Side-chain swaps in a minibinder against glutathione peroxidase

The target is a glutathione peroxidase from Euphyllophyta.

Target sequence: MASQSSQTSVYDFTVKDARGKDVDLSIYKGKVLLIVNVASECGLTDSNYTELSQLYEKYKDQGFEILAFPCNQFGAQEPGNNEQILEFACTRFKAEYPIFDKIDVNGDNASPLYKFLKSGNWGLYAGDIQWNFSKYLINKDGQVARRYYPTTSPLSLEISEINAEK

Starting binder sequence: QSPLKRDPAAYRRTVRAIERDLQYIRENGTPEDVRERATFGAYLLEMADPEAGEKFAAQIEEVASQ

Co-folded model of the target and the binder:
């Protein structure tokens, strides 16, 4: 069978949760998703985790989910194991959204999900993941709708606009 | 530690990119994606050169408020 990537969506991917179990992302069909690579020891950590929790509280009952992926590729600022990462995020910032297994987002060993996310043409946002807390907003059809820089506040994201699109 | 501290070419490219974005904003107003890019560039610069990064961040905030 000839493989073509033009019809691929986030729902075609399986990722590992923090315990190493497979999670088929098709379980999130019909939701707007924010996919974010996270780190515990970054200058952006406190503000991003604080605002992600606020964003989640605002939209979680409106078909919105946050999928957080720890990544140690930027400044080595996520050195802990999954248990330490979850403890930090959940206890300090009340993260109630899924935090997955630590991954690479750039390079040959990048997660297939992130290779997909990066493959779109995003104009000013094109290219490799640039730093901790890079953000992808996924529409209800599993396609990347928006990409944001690490310094873009989670509370400024266009969640309601994407929720309104069908 | 800082991605620009050990890469002078990347440092200079970041400075030039911020300057280009500031000029664009002065001439055309503030598209959100241009402001966001400039703000991230200033953050990267600040990690390597705090005075330069803070100066650019202040300039971005000033021109975006016009």
């Amino acid at each position: 069978m000839a493989s073509q990537s033009s019809q691929t969506s986030v729902y075609d991917f399986t990722v590992k949760d923090a315990r190493g179990k497979d999670v088929d992302l098709s379980i999130y069909k019909g939701k707007v998703l924010l996919i974010v690579n996270v780190a515990s020891e970054c200058g952006l950590t406190d503000s991003n985790y604080t605002e992600l929790s606020q964003l989640y509280e605002k939209y979680k009952d409106q078909g919105f989910e946050i999928l957080a992926f720890p990544c140690n590729q930027f400044g080595a600022q996520e050195p802990g194991n999954n248990e330490q990462i979850l403890e930090f995020a959940c206890t300090r910032f009340k993260a109630e959204y899924p935090i997955f297994d630590k991954i690479d987002v750039n390079g040959d060993n990048a997660s297939p999900l992130y290779k997909f996310l990066k493959s779109g043409n995003w104009g000013l946002y094109a290219g490799d993941i640039q730093w901790n807390f890079s953000k992808y907003l996924i529409n209800k059809d599993g396609q990347v709708a928006r990409r944001y820089y690490p310094t873009t506040s989670p509370l400024s994201l266009e969640i309601s606009e994407i929720n309104a699109e069908k | 530690q800082s991605p620009l501290k050990r890469d002078p070419a990347a440092y200079r490219r970041t400075v030039r990119a911020i300057e280009r974005d500031l000029q664009y904003i002065r001439e055309n107003g503030t598209p959100e994606d241009v402001r966001e890019r400039a703000t991230f560039g200033a953050y990267l610069l600040e990690m390597a050169d705090p005075e330069a990064g803070e100066k650019f961040a202040a300039q971005i905030e000033e021109v975006a408020s016009q």

Every structure and outcome here is a computed prediction, and no affinity has been measured.

Can you say whether p.Asp21Glu, in the binder's first helix, raises predicted binding?

Result: It doesn't; it lowers it greatly. Asp21 has no consistent contact with the target, and with the longer glutamate the binder cannot be placed reliably. The contacts offer no explanation. The starting design remains the parent sequence.

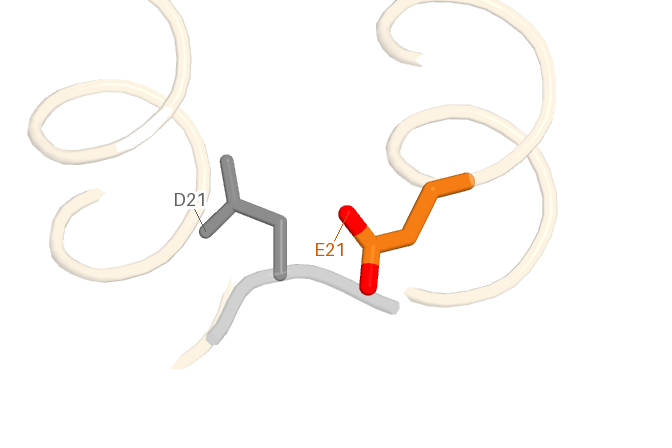
The p.Asp21Glu variant laid onto the parent's pose, with the old side chain gray and the new one orange; target residues, blue in other close-ups, are too distant to appear. Dashes in these pictures mark polar contacts in a single prediction; the description keeps to bonds found in a majority of the models.

I'm curious: does p.Glu36Pro, in the second helix, leave the target more firmly bound in the prediction?

Result: No, less firmly. Binder Glu36 hydrogen-bonds to target Tyr125 and rests against Thr152, whereas the proline variant finds no dependable pose. Proline lacks a backbone NH and probably disturbs the helix. The swap is dropped.

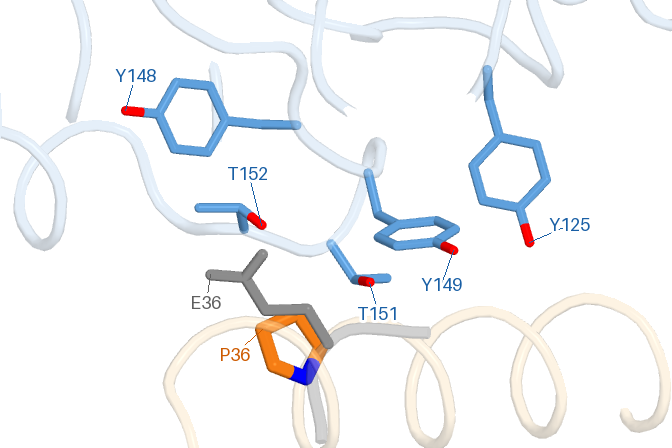
The p.Glu36Pro swap with target Tyr125, Tyr148, Tyr149, Thr151 and Thr152.

Does p.Arg37Leu, one position along, give better predicted affinity than the parent sequence has?

Result: Yes, better affinity. Arginine lies against target Leu124 and Tyr149, and leucine keeps only Tyr149. But the binder shifts: its Pro3 reaches target Gln77, while its Arg6 meets Gly75 and forms a salt bridge with Glu41. A compact, uncharged side chain may let the whole binder seat better. This variant becomes the parent sequence.

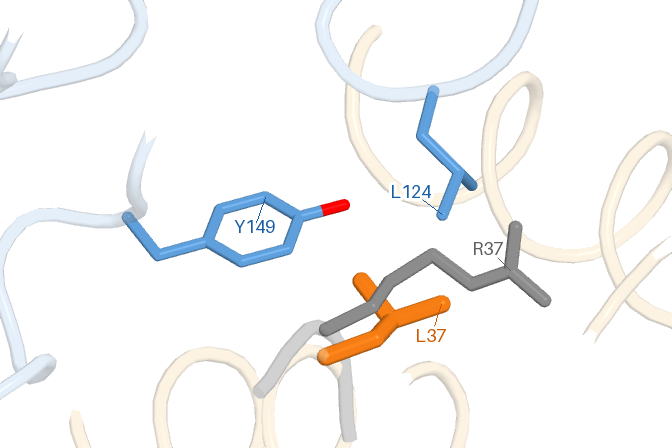
The p.Arg37Leu swap with target Leu124 and Tyr149.

If p.Asp21Glu were the only difference from this new parent sequence, would predicted binding stay the same?

Result: No, it would fall sharply. Binder Asp21 now touches target Leu124 and hydrogen-bonds to Gln130, Tyr149 and the Tyr125 backbone. Glutamate keeps only the Gln130 and Tyr149 bonds. The binder moves, its Asp33 pairing with target Arg146, and loses the contacts that Pro3 and Arg6 had just gained. One extra methylene seems too much here, so Asp21 stays.

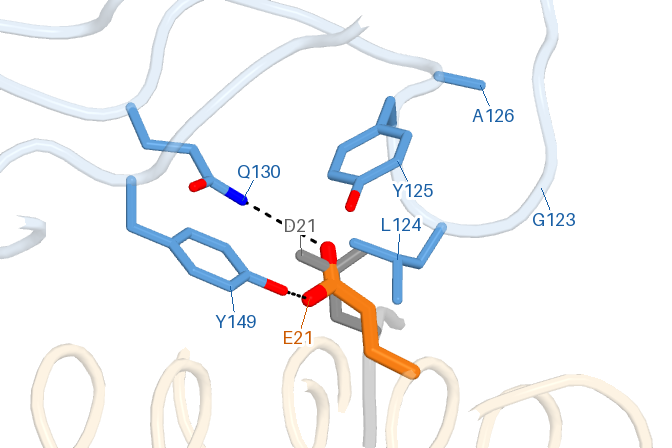
The p.Asp21Glu swap with target Leu124, Tyr125, Gln130 and Tyr149 among the residues drawn.

True or false: does p.Arg6Phe, in the binder's N-terminal loop, weaken predicted binding?

Result: True, it becomes much weaker. Arginine forms the salt bridge with target Glu41, lies along Gly75 and Ala76, and hydrogen-bonds to the Ala76 backbone. Phenylalanine, with no charge or side-chain donor, makes no lasting contact. Binder Pro3, Asp7 and Thr14 also lose contacts, suggesting that arginine anchors this end. Arg6 is retained.

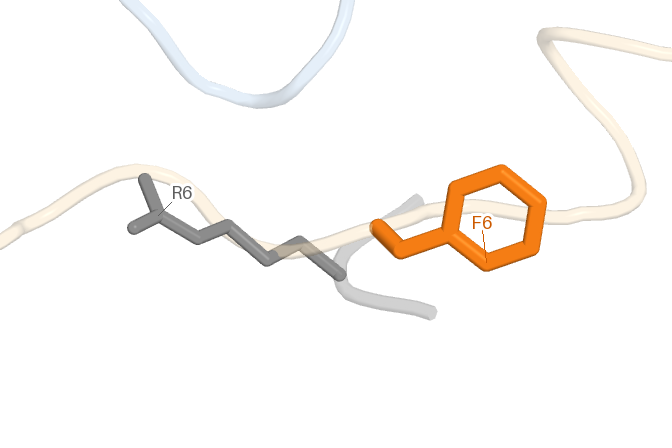
The p.Arg6Phe swap, with the old binder laid onto the new pose and no target residue near enough to draw.

Would you say that p.Leu44Met, in the binder's second helix, raises predicted binding?

Result: It does. The binder's leucine only grazes target Trp131, while methionine packs against it. A longer, flexible, unbranched side chain plausibly fits the indole ring better. Binder Glu36 also gains contact with target Thr152, and binder Phe40 with Thr151. The swap joins the parent sequence.

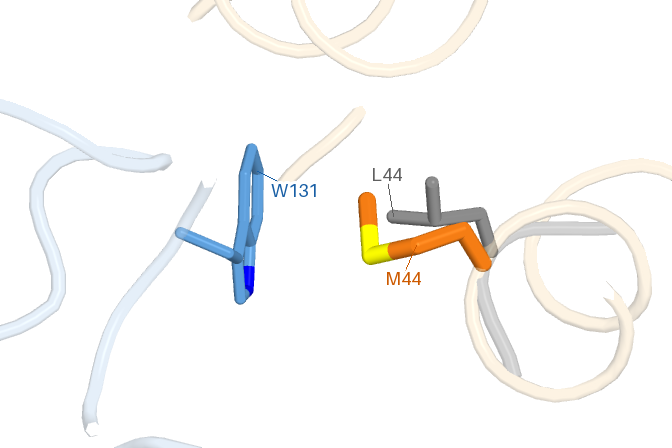
The p.Leu44Met swap with target Trp131.

What is your view: with p.Glu36Thr, is the target predicted to be held more firmly?

Result: No, far less firmly. Binder Glu36 now sits against target Tyr149 and Thr152, hydrogen-bonding to the latter. With threonine, no trustworthy pose emerges. Threonine branches close to the backbone and, like proline, may sit badly in this helix. The parent sequence is unchanged.

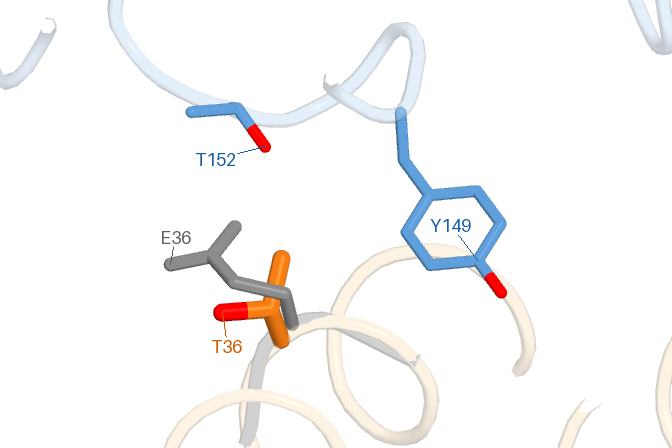
The p.Glu36Thr variant laid onto the parent's pose, with target Tyr149 and Thr152.

Does p.Glu19Tyr, in the first helix, give the binder better predicted affinity?

Result: Yes, better affinity. Neither residue touches the target consistently, although binder Pro3 gains a contact with target Trp131. Any effect is presumably indirect, and the contacts do not reveal its cause. Tyr19 is carried forward.

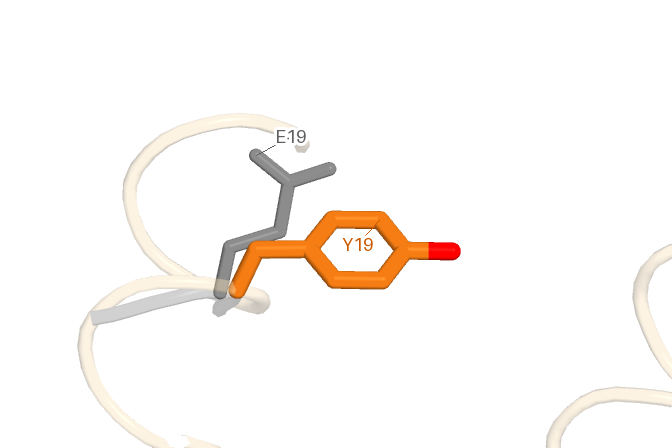
The p.Glu19Tyr swap, with no target residue near enough to draw.

If p.Pro3Leu, in the N-terminal loop, were the only change, would predicted binding hold level?

Result: No, it would decrease. Proline nestles against target Gly75, Gln77 and Trp131, and leucine keeps only Trp131. Binder Arg6 and Asp7 gain hydrogen bonds to the Gly75 backbone, but Arg6 loses its packing on Ala76, and binder Met47 leaves Trp131. Proline's rigid ring may hold the loop in a useful shape. Pro3 stays.

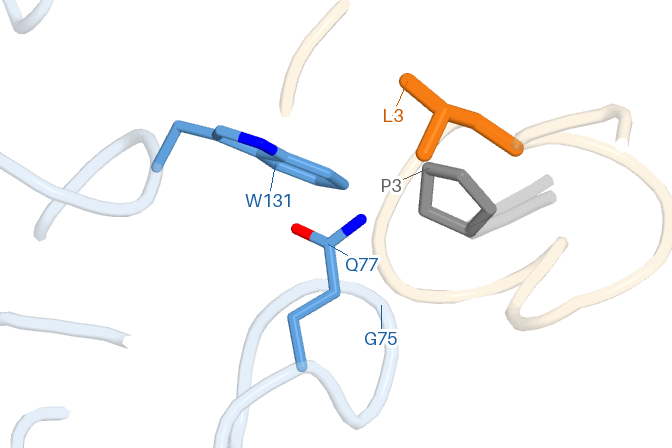
The p.Pro3Leu swap with target Gly75, Gln77 and Trp131.

Is it true or false that p.Tyr11Asn, in the first helix, makes a weaker binder in the prediction?

Result: True, it becomes weaker. Tyrosine only brushes target Trp131, and asparagine loses even that. Binder Arg6 also lets go of target Ala76, and binder Thr14 stops packing against Gln130. The large ring may therefore support the side chains that do touch the target. The swap is set aside.

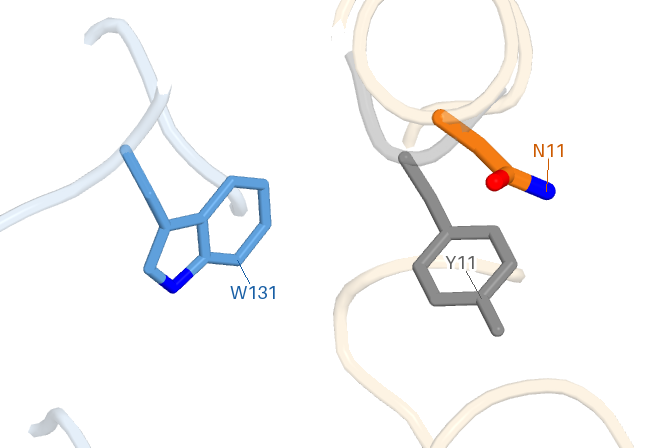
The p.Tyr11Asn swap with target Trp131.

Can you say whether p.Glu36Asn raises predicted binding?

Result: It doesn't; binding is about flat. Asparagine keeps the contact with target Tyr149 but gives up glutamate's hydrogen bond to Thr152. Neither that bond nor the negative charge seems essential, which fits the idea that proline and threonine interfere through their shape near the backbone. The parent sequence keeps Glu36.

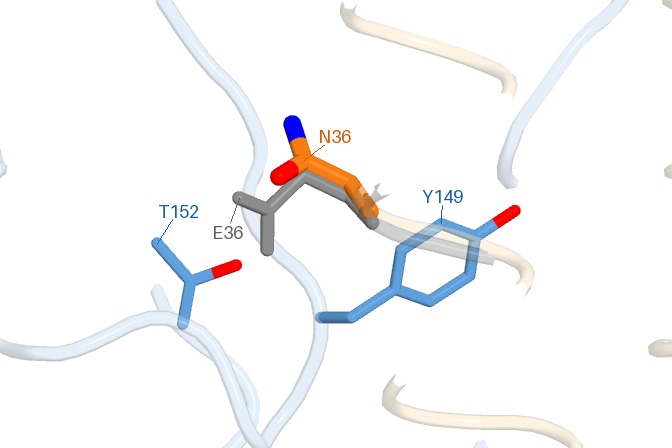
The p.Glu36Asn swap with target Tyr149 and Thr152.

I wonder, does p.Phe40Asn, in the second helix, leave the modelled grip on the target firmer?

Result: No, much looser. Binder Phe40 packs among target Gln130, Trp131, Tyr149, Pro150 and Thr151, with a backbone hydrogen bond to Thr151. The asparagine variant has no reliable pose. A small polar amide probably cannot fill this largely aromatic, nonpolar patch. Phe40 remains.

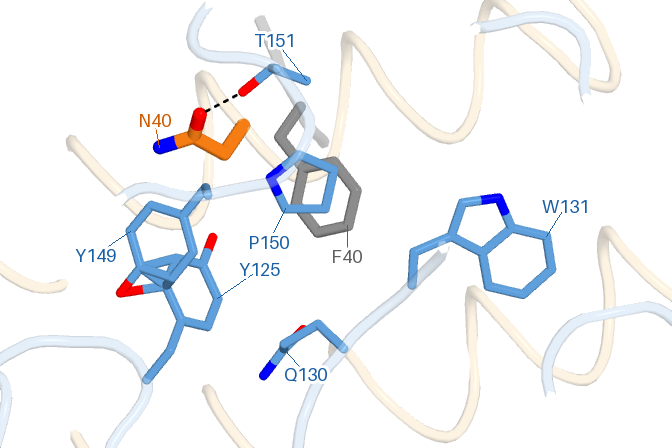
The p.Phe40Asn swap with target Tyr125, Gln130, Trp131, Tyr149, Pro150 and Thr151.

Does p.Pro3Asn give better predicted affinity than the parent sequence has?

Result: No, poorer affinity. Asparagine keeps target Gln77 but loses Gly75 and Trp131, and binder Arg6 slips off Gly75 too. Leucine and asparagine each preserve a different part of proline's footprint, so its shape seems to matter more than hydrophobicity alone. Proline is kept.

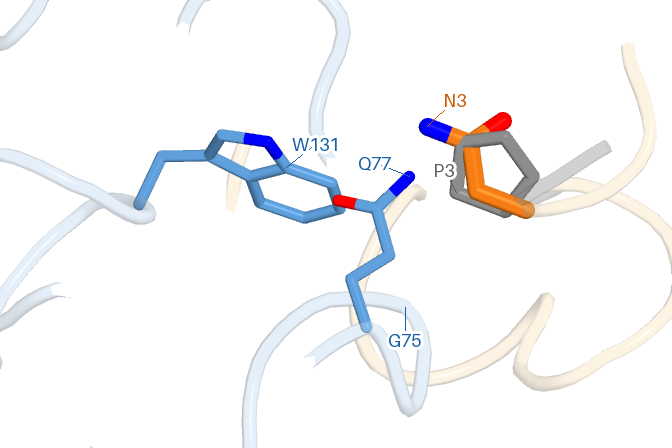
The p.Pro3Asn swap with target Gly75, Gln77 and Trp131.

With p.Tyr11Phe as the only difference, would predicted binding remain the same?

Result: Yes, about the same. Phenylalanine skims target Trp131 just as tyrosine does. Set beside the asparagine variant, this suggests that the ring is useful and the hydroxyl dispensable. The parent sequence continues with Tyr11.

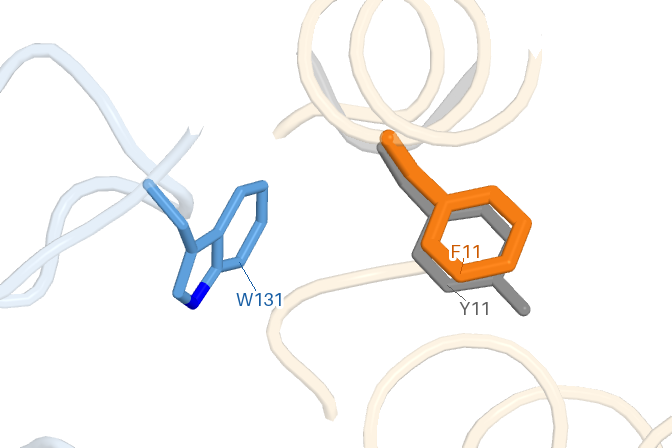
The p.Tyr11Phe swap with target Trp131.

True or false: is p.Leu37Tyr predicted to weaken binding?

Result: True, and by a wide margin. Leucine rests on target Tyr149, but the variant adopts a different pose altogether, with its tyrosine against target Trp131. The bulkier ring probably cannot be accommodated in the parent's arrangement. Leu37 stays.

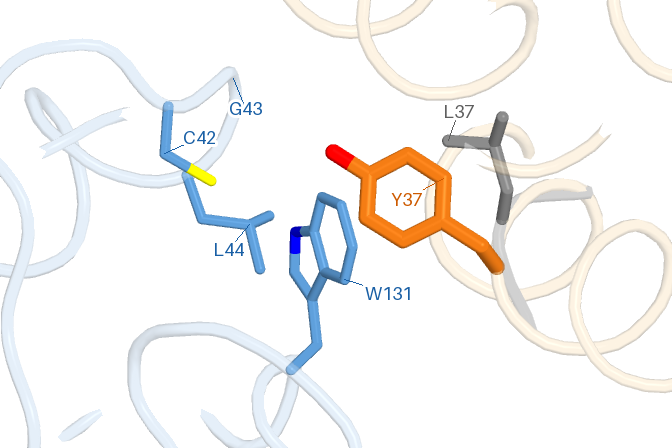
The p.Leu37Tyr swap, with the old binder laid onto the new pose, and target Cys42, Gly43, Leu44 and Trp131.

Would you say that p.Asp21Tyr raises predicted binding?

Result: It doesn't; it lowers it. Aspartate's packing on target Leu124 and its hydrogen bonds to Gln130 and Tyr149 give way to a bond with the Leu124 backbone. The binder shifts, its Asp33 reaching target Tyr125 and its Tyr43 reaching Trp131, but Pro3 loses contacts and Arg6 loses its salt bridge. Tyrosine seems too large for this polar spot and is not adopted.

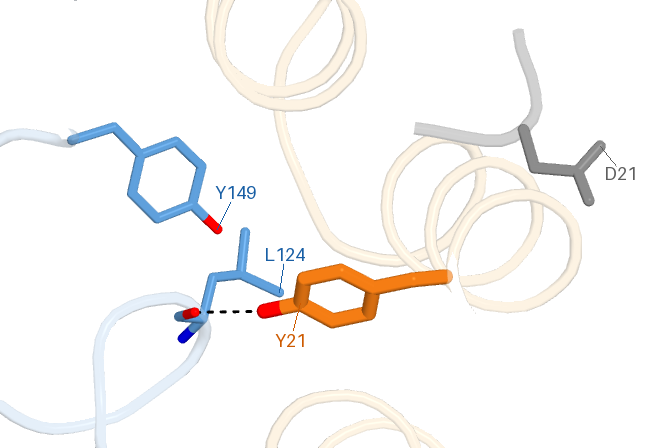
The p.Asp21Tyr swap, with the old binder laid onto the new pose, and target Leu124 and Tyr149.

What do you think: does p.Met44Tyr leave the target more firmly bound in the prediction?

Result: No, less firmly. Both side chains pack against target Trp131, but with tyrosine, binder Pro3 loses target Gln77, and binder Arg6 loses its bonds to Glu41 and the Ala76 backbone. The rigid ring may displace the binder's loop where pliable methionine does not. Met44 is retained.

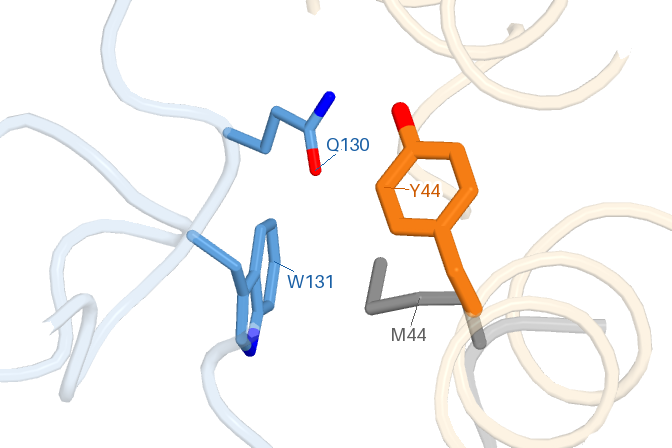
The p.Met44Tyr swap with target Gln130 and Trp131.

Does p.Asp21Leu give this binder better predicted affinity?

Result: No, far poorer affinity. Leucine cannot make aspartate's hydrogen bonds to target Gln130 and Tyr149, and it scarcely reaches Leu124. The binder shifts, with the same gains and losses elsewhere as for tyrosine at this position. Together with the glutamate variant, this suggests a need for both short reach and hydrogen-bond acceptors. Asp21 stays.

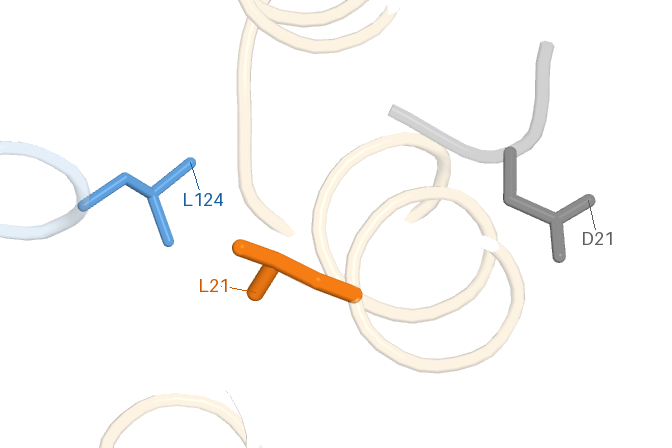
The p.Asp21Leu swap, with the old binder laid onto the new pose, and target Leu124.

If p.Leu37Arg, restoring the original residue, were the only change, would predicted binding stay the same?

Result: No, it would drop steeply. Arginine keeps the packing on target Tyr149 and even adds a hydrogen bond to it. Yet binder Arg6 loses its packing on target Gly75 and Ala76, and binder Thr14 its packing on Gln130. A local bond apparently does not repay a poorer fit elsewhere. Leucine is kept.

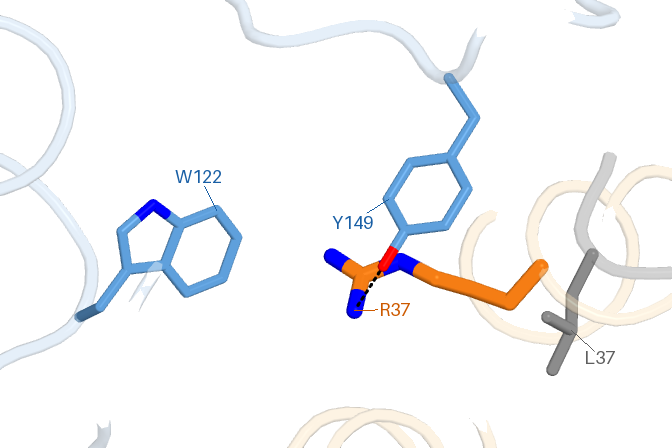
The p.Leu37Arg swap with target Trp122 and Tyr149.

The best design overall is p.Glu19Tyr/p.Arg37Leu/p.Leu44Met. It is predicted to bind far better than the starting design, and its interface is modelled with confidence.

Final binder sequence: QSPLKRDPAAYRRTVRAIYRDLQYIRENGTPEDVRELATFGAYMLEMADPEAGEKFAAQIEEVASQ

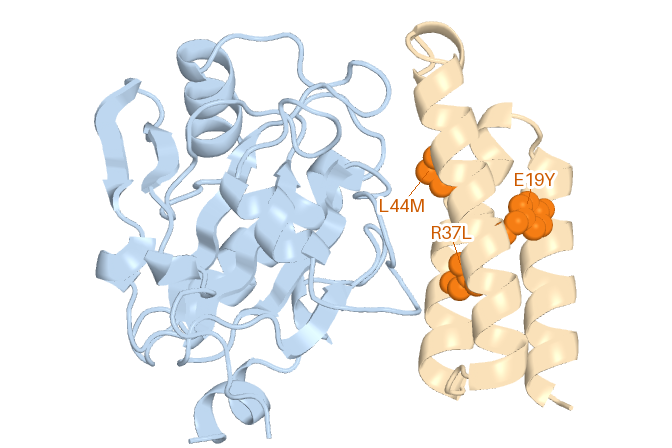
The whole final complex, with the target pale blue, the binder pale orange and the side chains that differ from the start as orange spheres.

What, then, does this target want? On its loops around Trp131 and Tyr149, the predictions favor well-fitted nonpolar side chains from the binder's second helix: phenylalanine at 40, compact leucine at 37 and flexible methionine at 44. From the first helix they favor a short aspartate at 21, hydrogen-bonded to target Gln130 and Tyr149. From the binder's loop they favor proline at 3, against target Gly75, Gln77 and Trp131, and arginine at 6, paired with target Glu41.

Away from these anchors, the predictions favor an aromatic ring at binder position 11 and, for unclear reasons, tyrosine over glutamate at 19. Position 36 accepts glutamate or asparagine. Binder Thr14, Tyr24, Tyr43 and Met47 are among the other contacts, but no variant tests them.

The predictions argue against proline or threonine at binder position 36, arginine or tyrosine at 37, asparagine at 40, tyrosine at 44, and larger side chains at 21. They also argue against judging a swap by its own contacts alone, since many variants with weaker predicted binding lose contacts at the binder's N-terminal loop, even when the swap lies well away from it in the sequence.